# Pairing a minibinder with a septum formation-related domain

An exposed β-strand offers backbone hydrogen bonds that almost any extended peptide could make, so a binder needs side chains that choose one alignment over the others. That is the problem on this septum formation-related domain-containing protein from an Actinomycetales bacterium, where aromatic, aliphatic and charged groups crowd around the strand. All structures and binding outcomes here are computed, not measured.

Target: MNAHHRAGRAAAAIAALALAGTLAGCGGEPSLYDLKVGDCLNSSDITSEKVLTVTPLGCSTSHDLEIYAAGAMEEEEFPGRDTASSFAESFCFSEFEGFVGLPYEQSALSFSWLYPTAETWDARGDREVLCLLQSPEPVTSSLEGSAR

Starting binder, 94 residues: QNYYIDIPPVLLVDDKGKPTKAIFRDYDDDGPPKEREVDAEEFLKRLSEREKKGEISVVIKNIKKGDKYIAQLIKLNEESAKIAKEIFEEILNQ

Predicted complex (target, then binder):
């Protein structure tokens, strides 16, 4: 990496993810394929735009991310990154209000979305989209129905 | 193997919390995503012009860590987000 890509980029540009730049995944952790609605996470475990492994938490443990929805793409072939990301974004937008209790644009919370790479699509048949609710401060409970 | 993670567009802020740049990601199957940026003042001006005409609805929320501002989210419904992306592309191509 050149000096232009040092840690300062991650702090400002990915502020909605609250990424701390720590490495995710120590051996023996669950894969992304085990994540489900109701799992909670720390954004510090997500250190790049390509996510390898994360450790799910119970939501009574301090966290700033919560999986609030799961969907599936139905294409046979990987539709391309732009199309896959747009599907996931639109799906996660549509699910946000039902989970939180406020429309996205009125909420203090944000969201992000996980979707397969072409490799994961082809190698594992993975079609899953996961929606991550992001809290600006850590919490110790689910934010379902929180109207925040 | 891995997943991609993506986020909505954000505004970078300076030490005083003033917006400086609007950041959008450019998706590309052939390589890593590229962050593209435009001047925040110009972007916000054009958003405001469209909002005054009733074409979009815009809410800006500060993102903090502790007491420090670290960015701002541009909260847009799906229709407004499409127009915001058009504005971004127009500025980028000036």
């Amino acid at each position: 990496m050149n000096a232009h890509h040092r840690a300062g980029r991650a702090a400002a540009a990915i502020a909605a993810l609250a990424l701390a730049g720590t490495l995710a995944g120590c051996g023996g952790e669950p894969s992304l394929y085990d994540l489900k609605v109701g799992d909670c996470l720390n954004s510090s475990d997500i250190t790049s735009e390509k996510v390898l492994t994360v450790t799910p938490l119970g939501c009574s443990t301090s966290h700033d991310l919560e999986i609030y929805a799961a969907g599936a793409m139905e294409e046979e072939e990987f539709p391309g990154r732009d199309t896959a990301s747009s599907f996931a974004e639109s799906f996660c937008f549509s699910e946000f209000e039902g989970f939180v209790g406020l429309p996205y644009e009125q909420s203090a919370l944000s969201f992000s979305w996980l979707y397969p790479t072409a490799e994961t699509w082809d190698a594992r048949g993975d079609r899953e989209v996961l929606c991550l609710l992001q809290s600006p401060e850590p919490v110790t409970s689910s934010l379902e129905g929180s109207a925040r | 193997q891995n997943y991609y993670i993506d986020i909505p567009p954000v505004l970078l802020v300076d030490d005083k919390g003033k917006p400086t740049k609007a950041i959008f990601r450019d998706y590309d199957d052939d390589g890593p995503p590229k962050e593209r940026e435009v001047d925040a003042e110009e972007f916000l001006k054009r958003l405001s012009e469209r909002e005054k005409k009733g074409e979009i609805s815009v809410v800006i929320k500060n993102i903090k860590k502790g007491d420090k501002y670290i960015a701002q989210l541009i909260k847009l419904n799906e229709e407004s987000a499409k127009i915001a992306k058009e504005i971004f592309e127009e500025i980028l191509n000036q």

The binder's first strand pairs with target Trp113 and Tyr115 on one side, and with target Glu49 and Val51 on the other. Each mutant is compared with the reference, the best design so far, initially this one.

## D6E/L12I/I23V

D6E/L12I/I23V scores below the reference. Binder Asp6 forms a salt bridge with target Arg81 and hydrogen-bonds to Ser85 and Tyr115, while Leu12 and Ile23 contribute little contact. Glutamate's extra methylene may misplace the charge, but the mutant has no reliable pose to inspect.

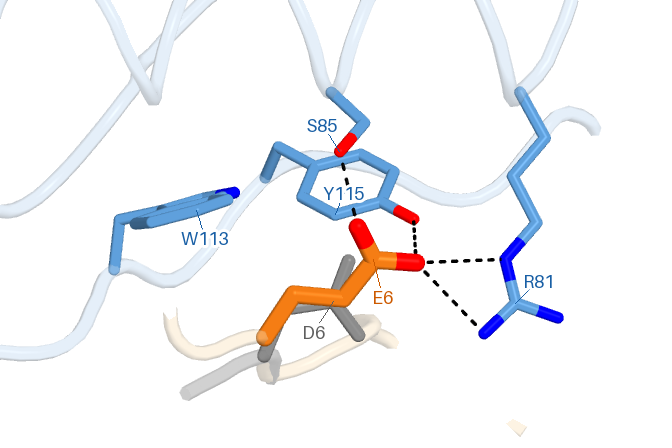
D6E near target Arg81, Ser85, Trp113 and Tyr115, with the old side chain gray, the new orange and target residues blue. Here and below, any dashes link polar atoms that lie close in one sampled model; the text goes by what most predictions agree on, which may be fewer bonds.

## Y3N/Y27K/E78Q

Predicted affinity falls with Y3N/Y27K/E78Q, and the placement becomes uncertain. Binder Tyr3 lies against target Leu32, Leu114 and Pro116 and hydrogen-bonds to Asp126; asparagine probably cannot fill that space. Y27K also puts a positive charge where a ring met target Arg81.

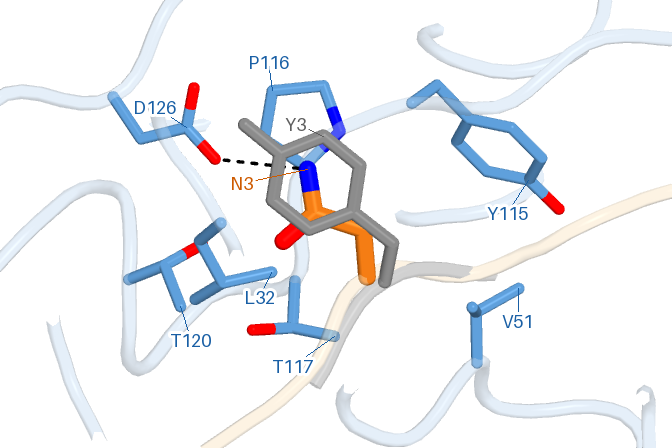
Y3N among target Leu32, Val51, Tyr115, Pro116 and Asp126.

## Y4F/L12Y/L73T

Y4F/L12Y/L73T is predicted to weaken binding. Binder Tyr4 rests on target Lys50, Arg81, Tyr115 and Thr117, whereas both leucines are peripheral. Phenylalanine keeps the ring, and without a dependable pose the contacts leave the loss unexplained.

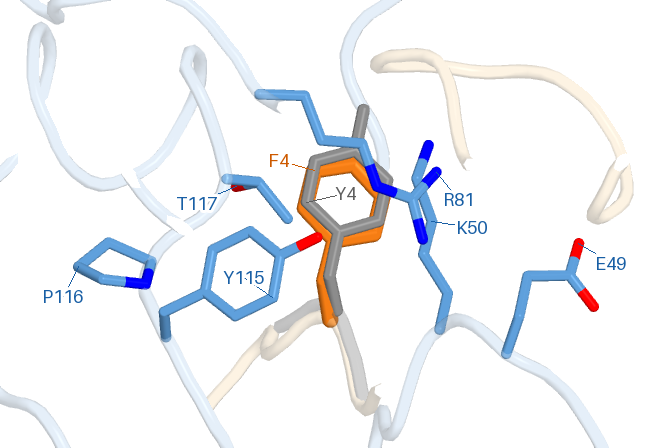
Y4F beside target Lys50, Arg81, Tyr115 and Thr117.

## D6Q/P8A/I70V

The D6Q/P8A/I70V mutant scores below the reference and has no convincing pose. Glutamine removes the charge facing target Arg81, and alanine removes the proline ring that lay on target Trp113. Either could matter.

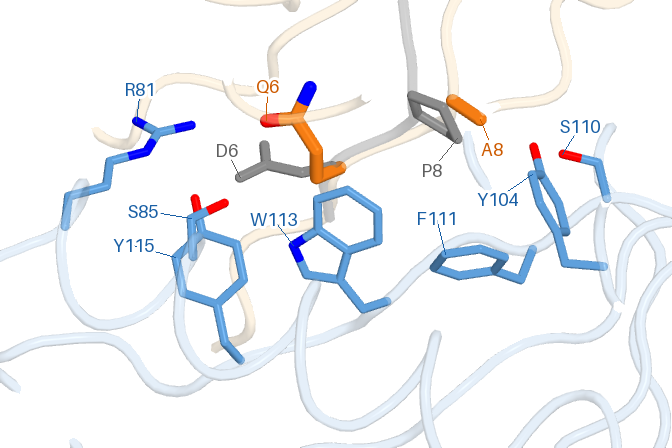
D6Q and P8A near target Arg81, Ser85, Trp113 and Tyr115.

## P32D/K61L/N77Y

With P32D/K61L/N77Y, predicted affinity is essentially unchanged, and the starting design stays the reference. All three binder positions have marginal contact at most, before and after. The pose shifts, trading hydrogen bonds to target Arg81 and Ser90 for others to Tyr33 and Ser48.

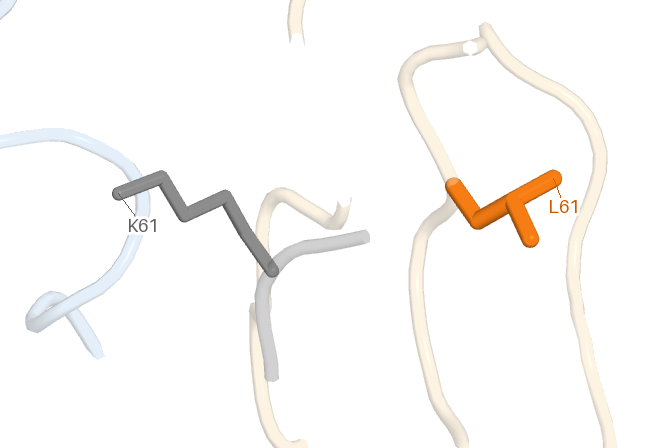
K61L, with the old binder laid onto the new pose and no target residue close enough to draw.

## D6R/I7L/K61F

D6R/I7L/K61F is predicted to impair binding severely. No trustworthy complex emerges, but replacing binder Asp6 with arginine would set like charges together at target Arg81. That repulsion is a plausible cause, though untested alone.

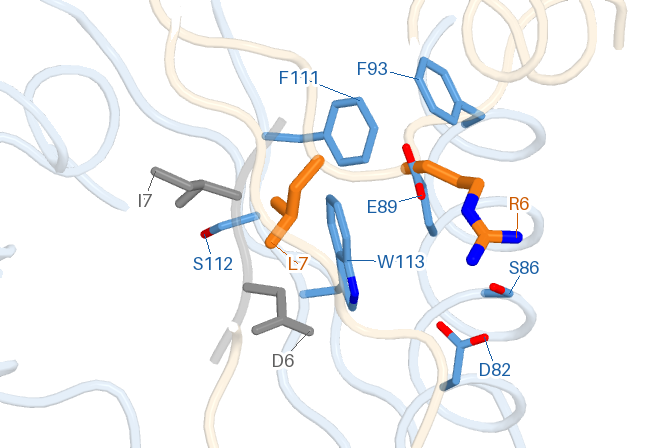
D6R and I7L laid onto the earlier pose, near target Asp82, Glu89, Ser112 and Trp113.

## I5L/I7K/I63W

Predicted affinity rises sharply with I5L/I7K/I63W, which becomes the reference. Binder Leu5 keeps the backbone pairing with target Glu49 and the contact with Leu114, although it touches less than isoleucine did. Lys7 gives up a contact with target Ile14 and merely grazes Ser112 and Trp113. Where binder Ile63 made no lasting contact, tryptophan reaches target Ser110, Gln134 and Pro136 and hydrogen-bonds to the Ala108 backbone.

The pose also shifts, bringing binder Val59 onto target Phe93 and Tyr104. This hydrophobic contact may help, but no single substitution can take the credit.

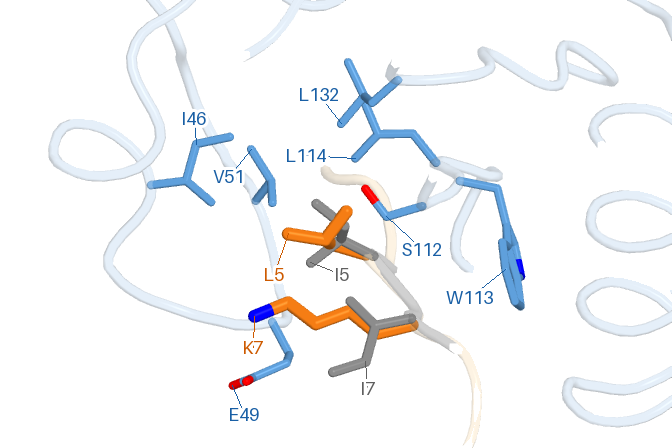
I5L and I7K near target Ile46, Glu49, Val51, Trp113 and Leu114.

## Y4W/R25M/N77D

Y4W/R25M/N77D scores about level with the reference and is not kept. Binder Trp4 preserves tyrosine's contacts and adds target Glu49, while Met25 loses arginine's salt bridge to that same glutamate. The effects may cancel; either way, position 4 appears to accept a larger ring.

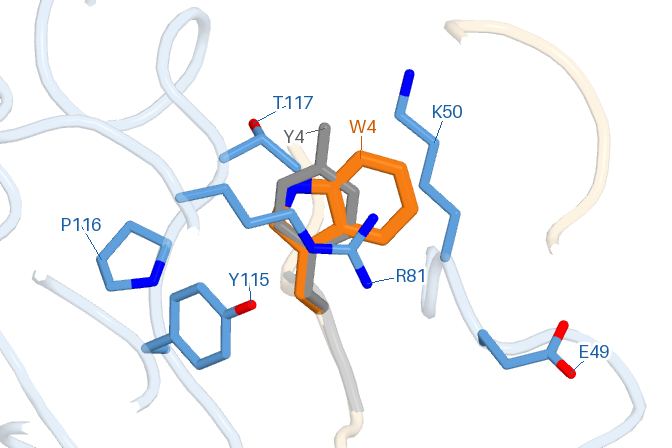
Y4W beside target Glu49, Lys50, Arg81 and Tyr115.

## Y4S/K64R/E78L

Y4S/K64R/E78L scores far below the reference, with no credible pose. Serine keeps a hydroxyl at binder position 4 but cannot cover target Lys50, Arg81 and Tyr115 as a ring does, which probably matters. E78L also removes a side chain that hydrogen-bonded to target Thr83.

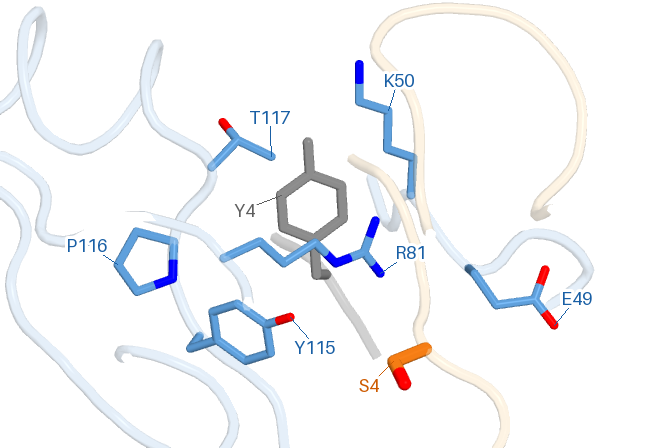
Y4S laid onto the earlier pose, near target Lys50, Arg81 and Tyr115.

## Y3F/V59I/L76A

Y3F/V59I/L76A is predicted to weaken binding. Binder Phe3 still pairs with target Val51, but loses the hydrogen bond to Asp126 and the contacts with Leu32 and Pro116, suggesting that the hydroxyl helps seat the ring. Binder Ala76 no longer reaches target Phe93, while Ile59 keeps valine's partners.

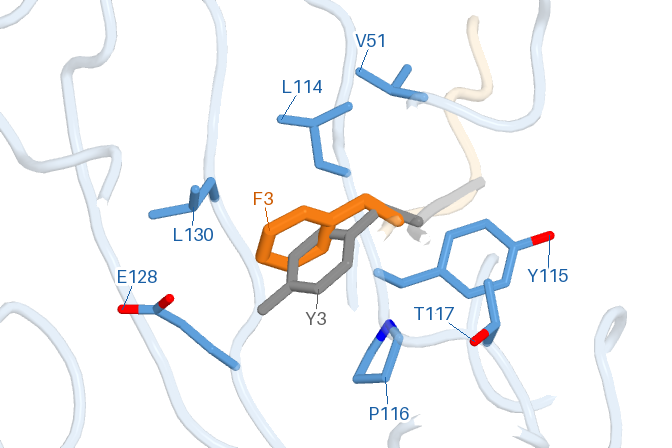
Y3F near target Val51, Leu114, Tyr115 and Pro116.

## Q1H/D6W/E78G

For Q1H/D6W/E78G, predicted affinity falls. Binder Trp6 holds the backbone pairing with target Trp113 but loses aspartate's bonds to Arg81, Ser85 and Tyr115, so bulk seems a poor replacement for polarity. Binder His1 drops a backbone bond to target Tyr33, and Asn2 lets go of its bonds to Thr117.

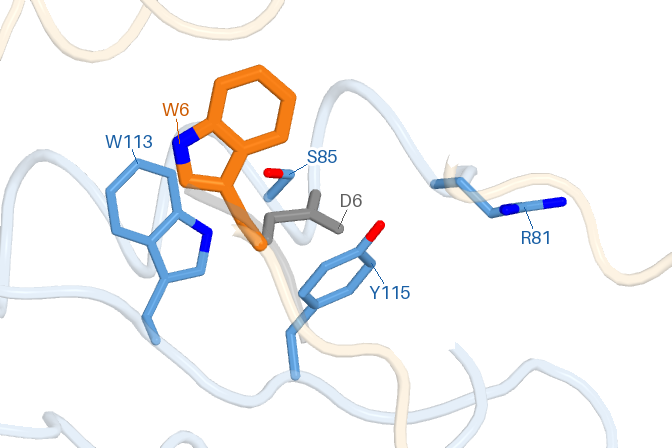
D6W among target Arg81, Ser85, Trp113 and Tyr115.

## D6N/R25L/L76A

D6N/R25L/L76A scores below the reference. Binder Asn6 retains the hydrogen bond to target Ser85 but cannot form the Arg81 salt bridge, and Leu25 loses the one to target Glu49. These losses may add up, alongside the smaller side chain of binder Ala76, which here still touches target Phe93.

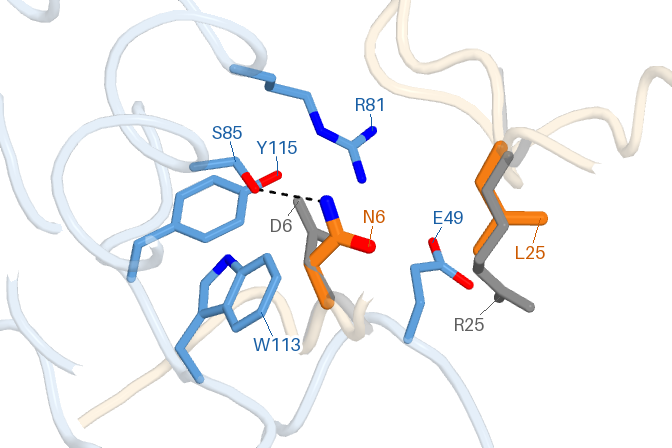
D6N and R25L near target Glu49, Arg81, Ser85 and Tyr115.

## D6L/Y27W/K61N

Predicted affinity drops steeply with D6L/Y27W/K61N, and the pose is unresolved. Leucine offers no polar partner to target Arg81 or Ser85. In the reference, binder Lys61 now hydrogen-bonds to the backbone of target Tyr104, Ser107 and Leu109, and asparagine is probably too short to do the same.

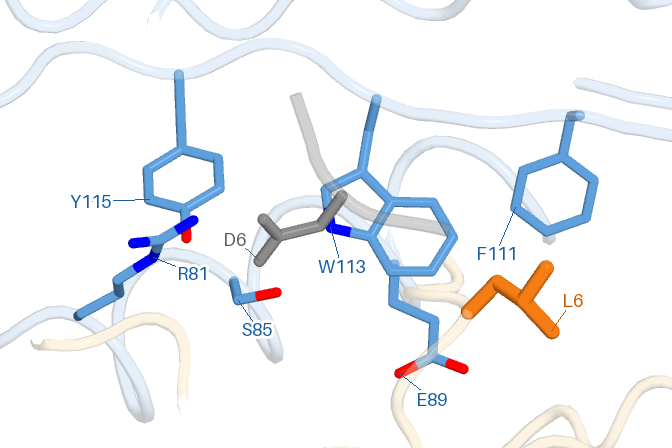
D6L laid onto the earlier pose, near target Arg81, Ser85, Trp113 and Tyr115.

## L5K/K64R/K75R

L5K/K64R/K75R is predicted to impair binding greatly, and the binder docks differently. Its Lys5 makes no lasting contact, Arg64 takes over the pairing with target Trp113, and Arg75 leaves target Glu89 for Asp34 and Glu128. A charge in place of the leucine facing target Leu114 may disfavor the original arrangement.

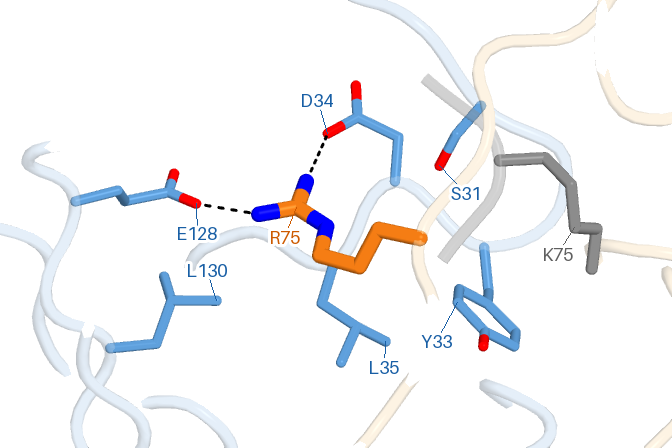
K75R near target Asp34 and Glu128, with the old binder laid onto the new pose.

## W63I/K75Q/L76K

W63I/K75Q/L76K is predicted to strengthen binding and becomes the reference. Binder Lys76 keeps leucine's contact with target Phe93 and adds a salt bridge to Glu105; lysine suits this spot because its aliphatic stem ends in a charge. Binder Gln75 replaces a salt bridge to target Glu89 with a hydrogen bond.

The restored Ile63 touches only target Ser110, so tryptophan's extra contacts are dispensable in this setting. Binder Asp6 also loses its bonds to target Arg81 and Tyr115 while keeping Ser85, so that salt bridge cannot be its whole value.

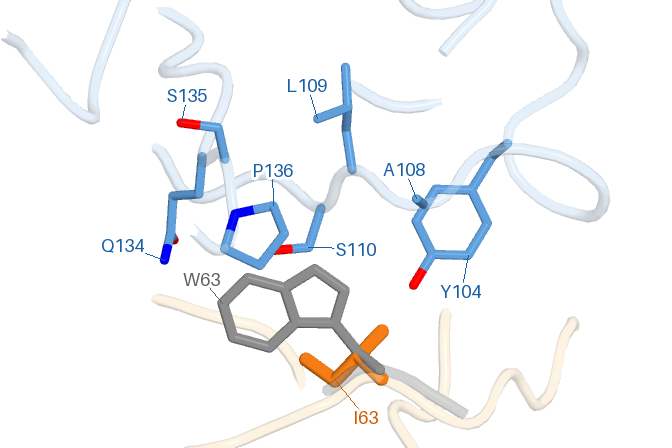
W63I near target Ala108, Ser110, Gln134 and Pro136.

## Q1E/L5A/K68D

Q1E/L5A/K68D scores far below the reference. The binder's first strand appears to slip by one residue: Ala5 pairs with target Trp113 instead of Glu49, Asn2 pairs with Val51, and Glu1 forms a salt bridge with Lys50. Losing the leucine against target Leu114, or the pull of that new charge pair, could explain the slip. Binder position 68 stays clear of the target.

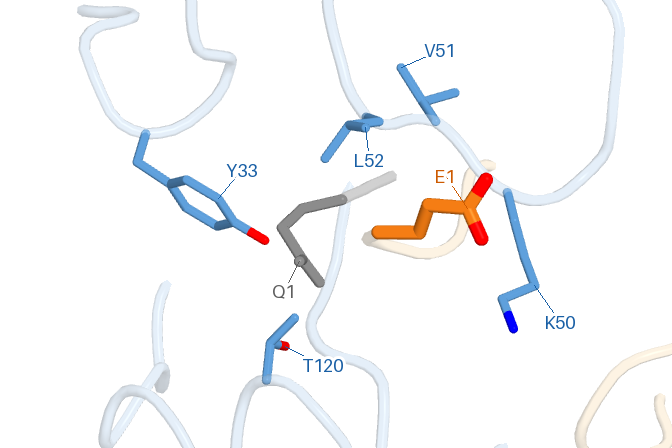
Q1E near target Lys50, Val51 and Leu52, with the old binder laid onto the new pose.

## The resulting design

The best design carries I5L/I7K/K75Q/L76K. It scores far above the start and has a confidently predicted interface.

Final binder: QNYYLDKPPVLLVDDKGKPTKAIFRDYDDDGPPKEREVDAEEFLKRLSEREKKGEISVVIKNIKKGDKYIAQLIQKNEESAKIAKEIFEEILNQ

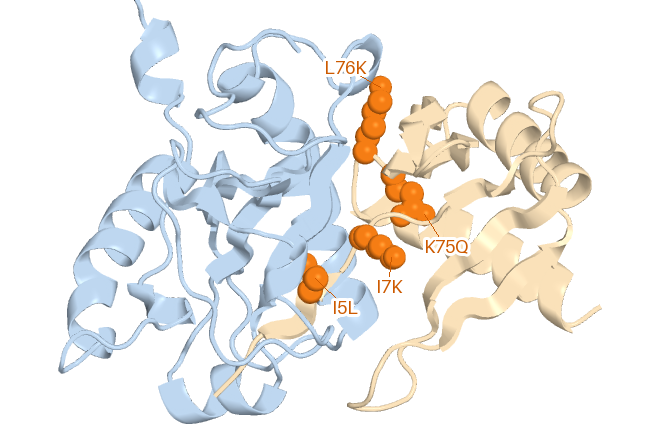
The final complex, with the target pale blue, the binder pale orange and side chains that differ from the start as orange spheres.

## What this target wants

Because substitutions came in groups, individual preferences remain inferences. The predictions favor a binder strand held in register between target Glu49–Val51 and Trp113–Thr117. On that strand they favor tyrosine at position 3 to reach target Asp126, tyrosine or tryptophan at 4, leucine at 5 against target Leu114, and aspartate at 6 beside target Ser85.

A second patch, around target Phe93 and Tyr104, suits aliphatic binder residues such as Val59 and Ile74. At its polar rim, the favored design has Lys61 bonding to target backbone, Gln75 meeting target Glu89 and Lys76 pairing with target Glu105.

The predictions argue against shrinking the rings at binder positions 3 and 4, removing the hydroxyl at 3, or putting lysine or alanine at 5. They also argue against replacing Asp6: every mutant that does so scores below its reference.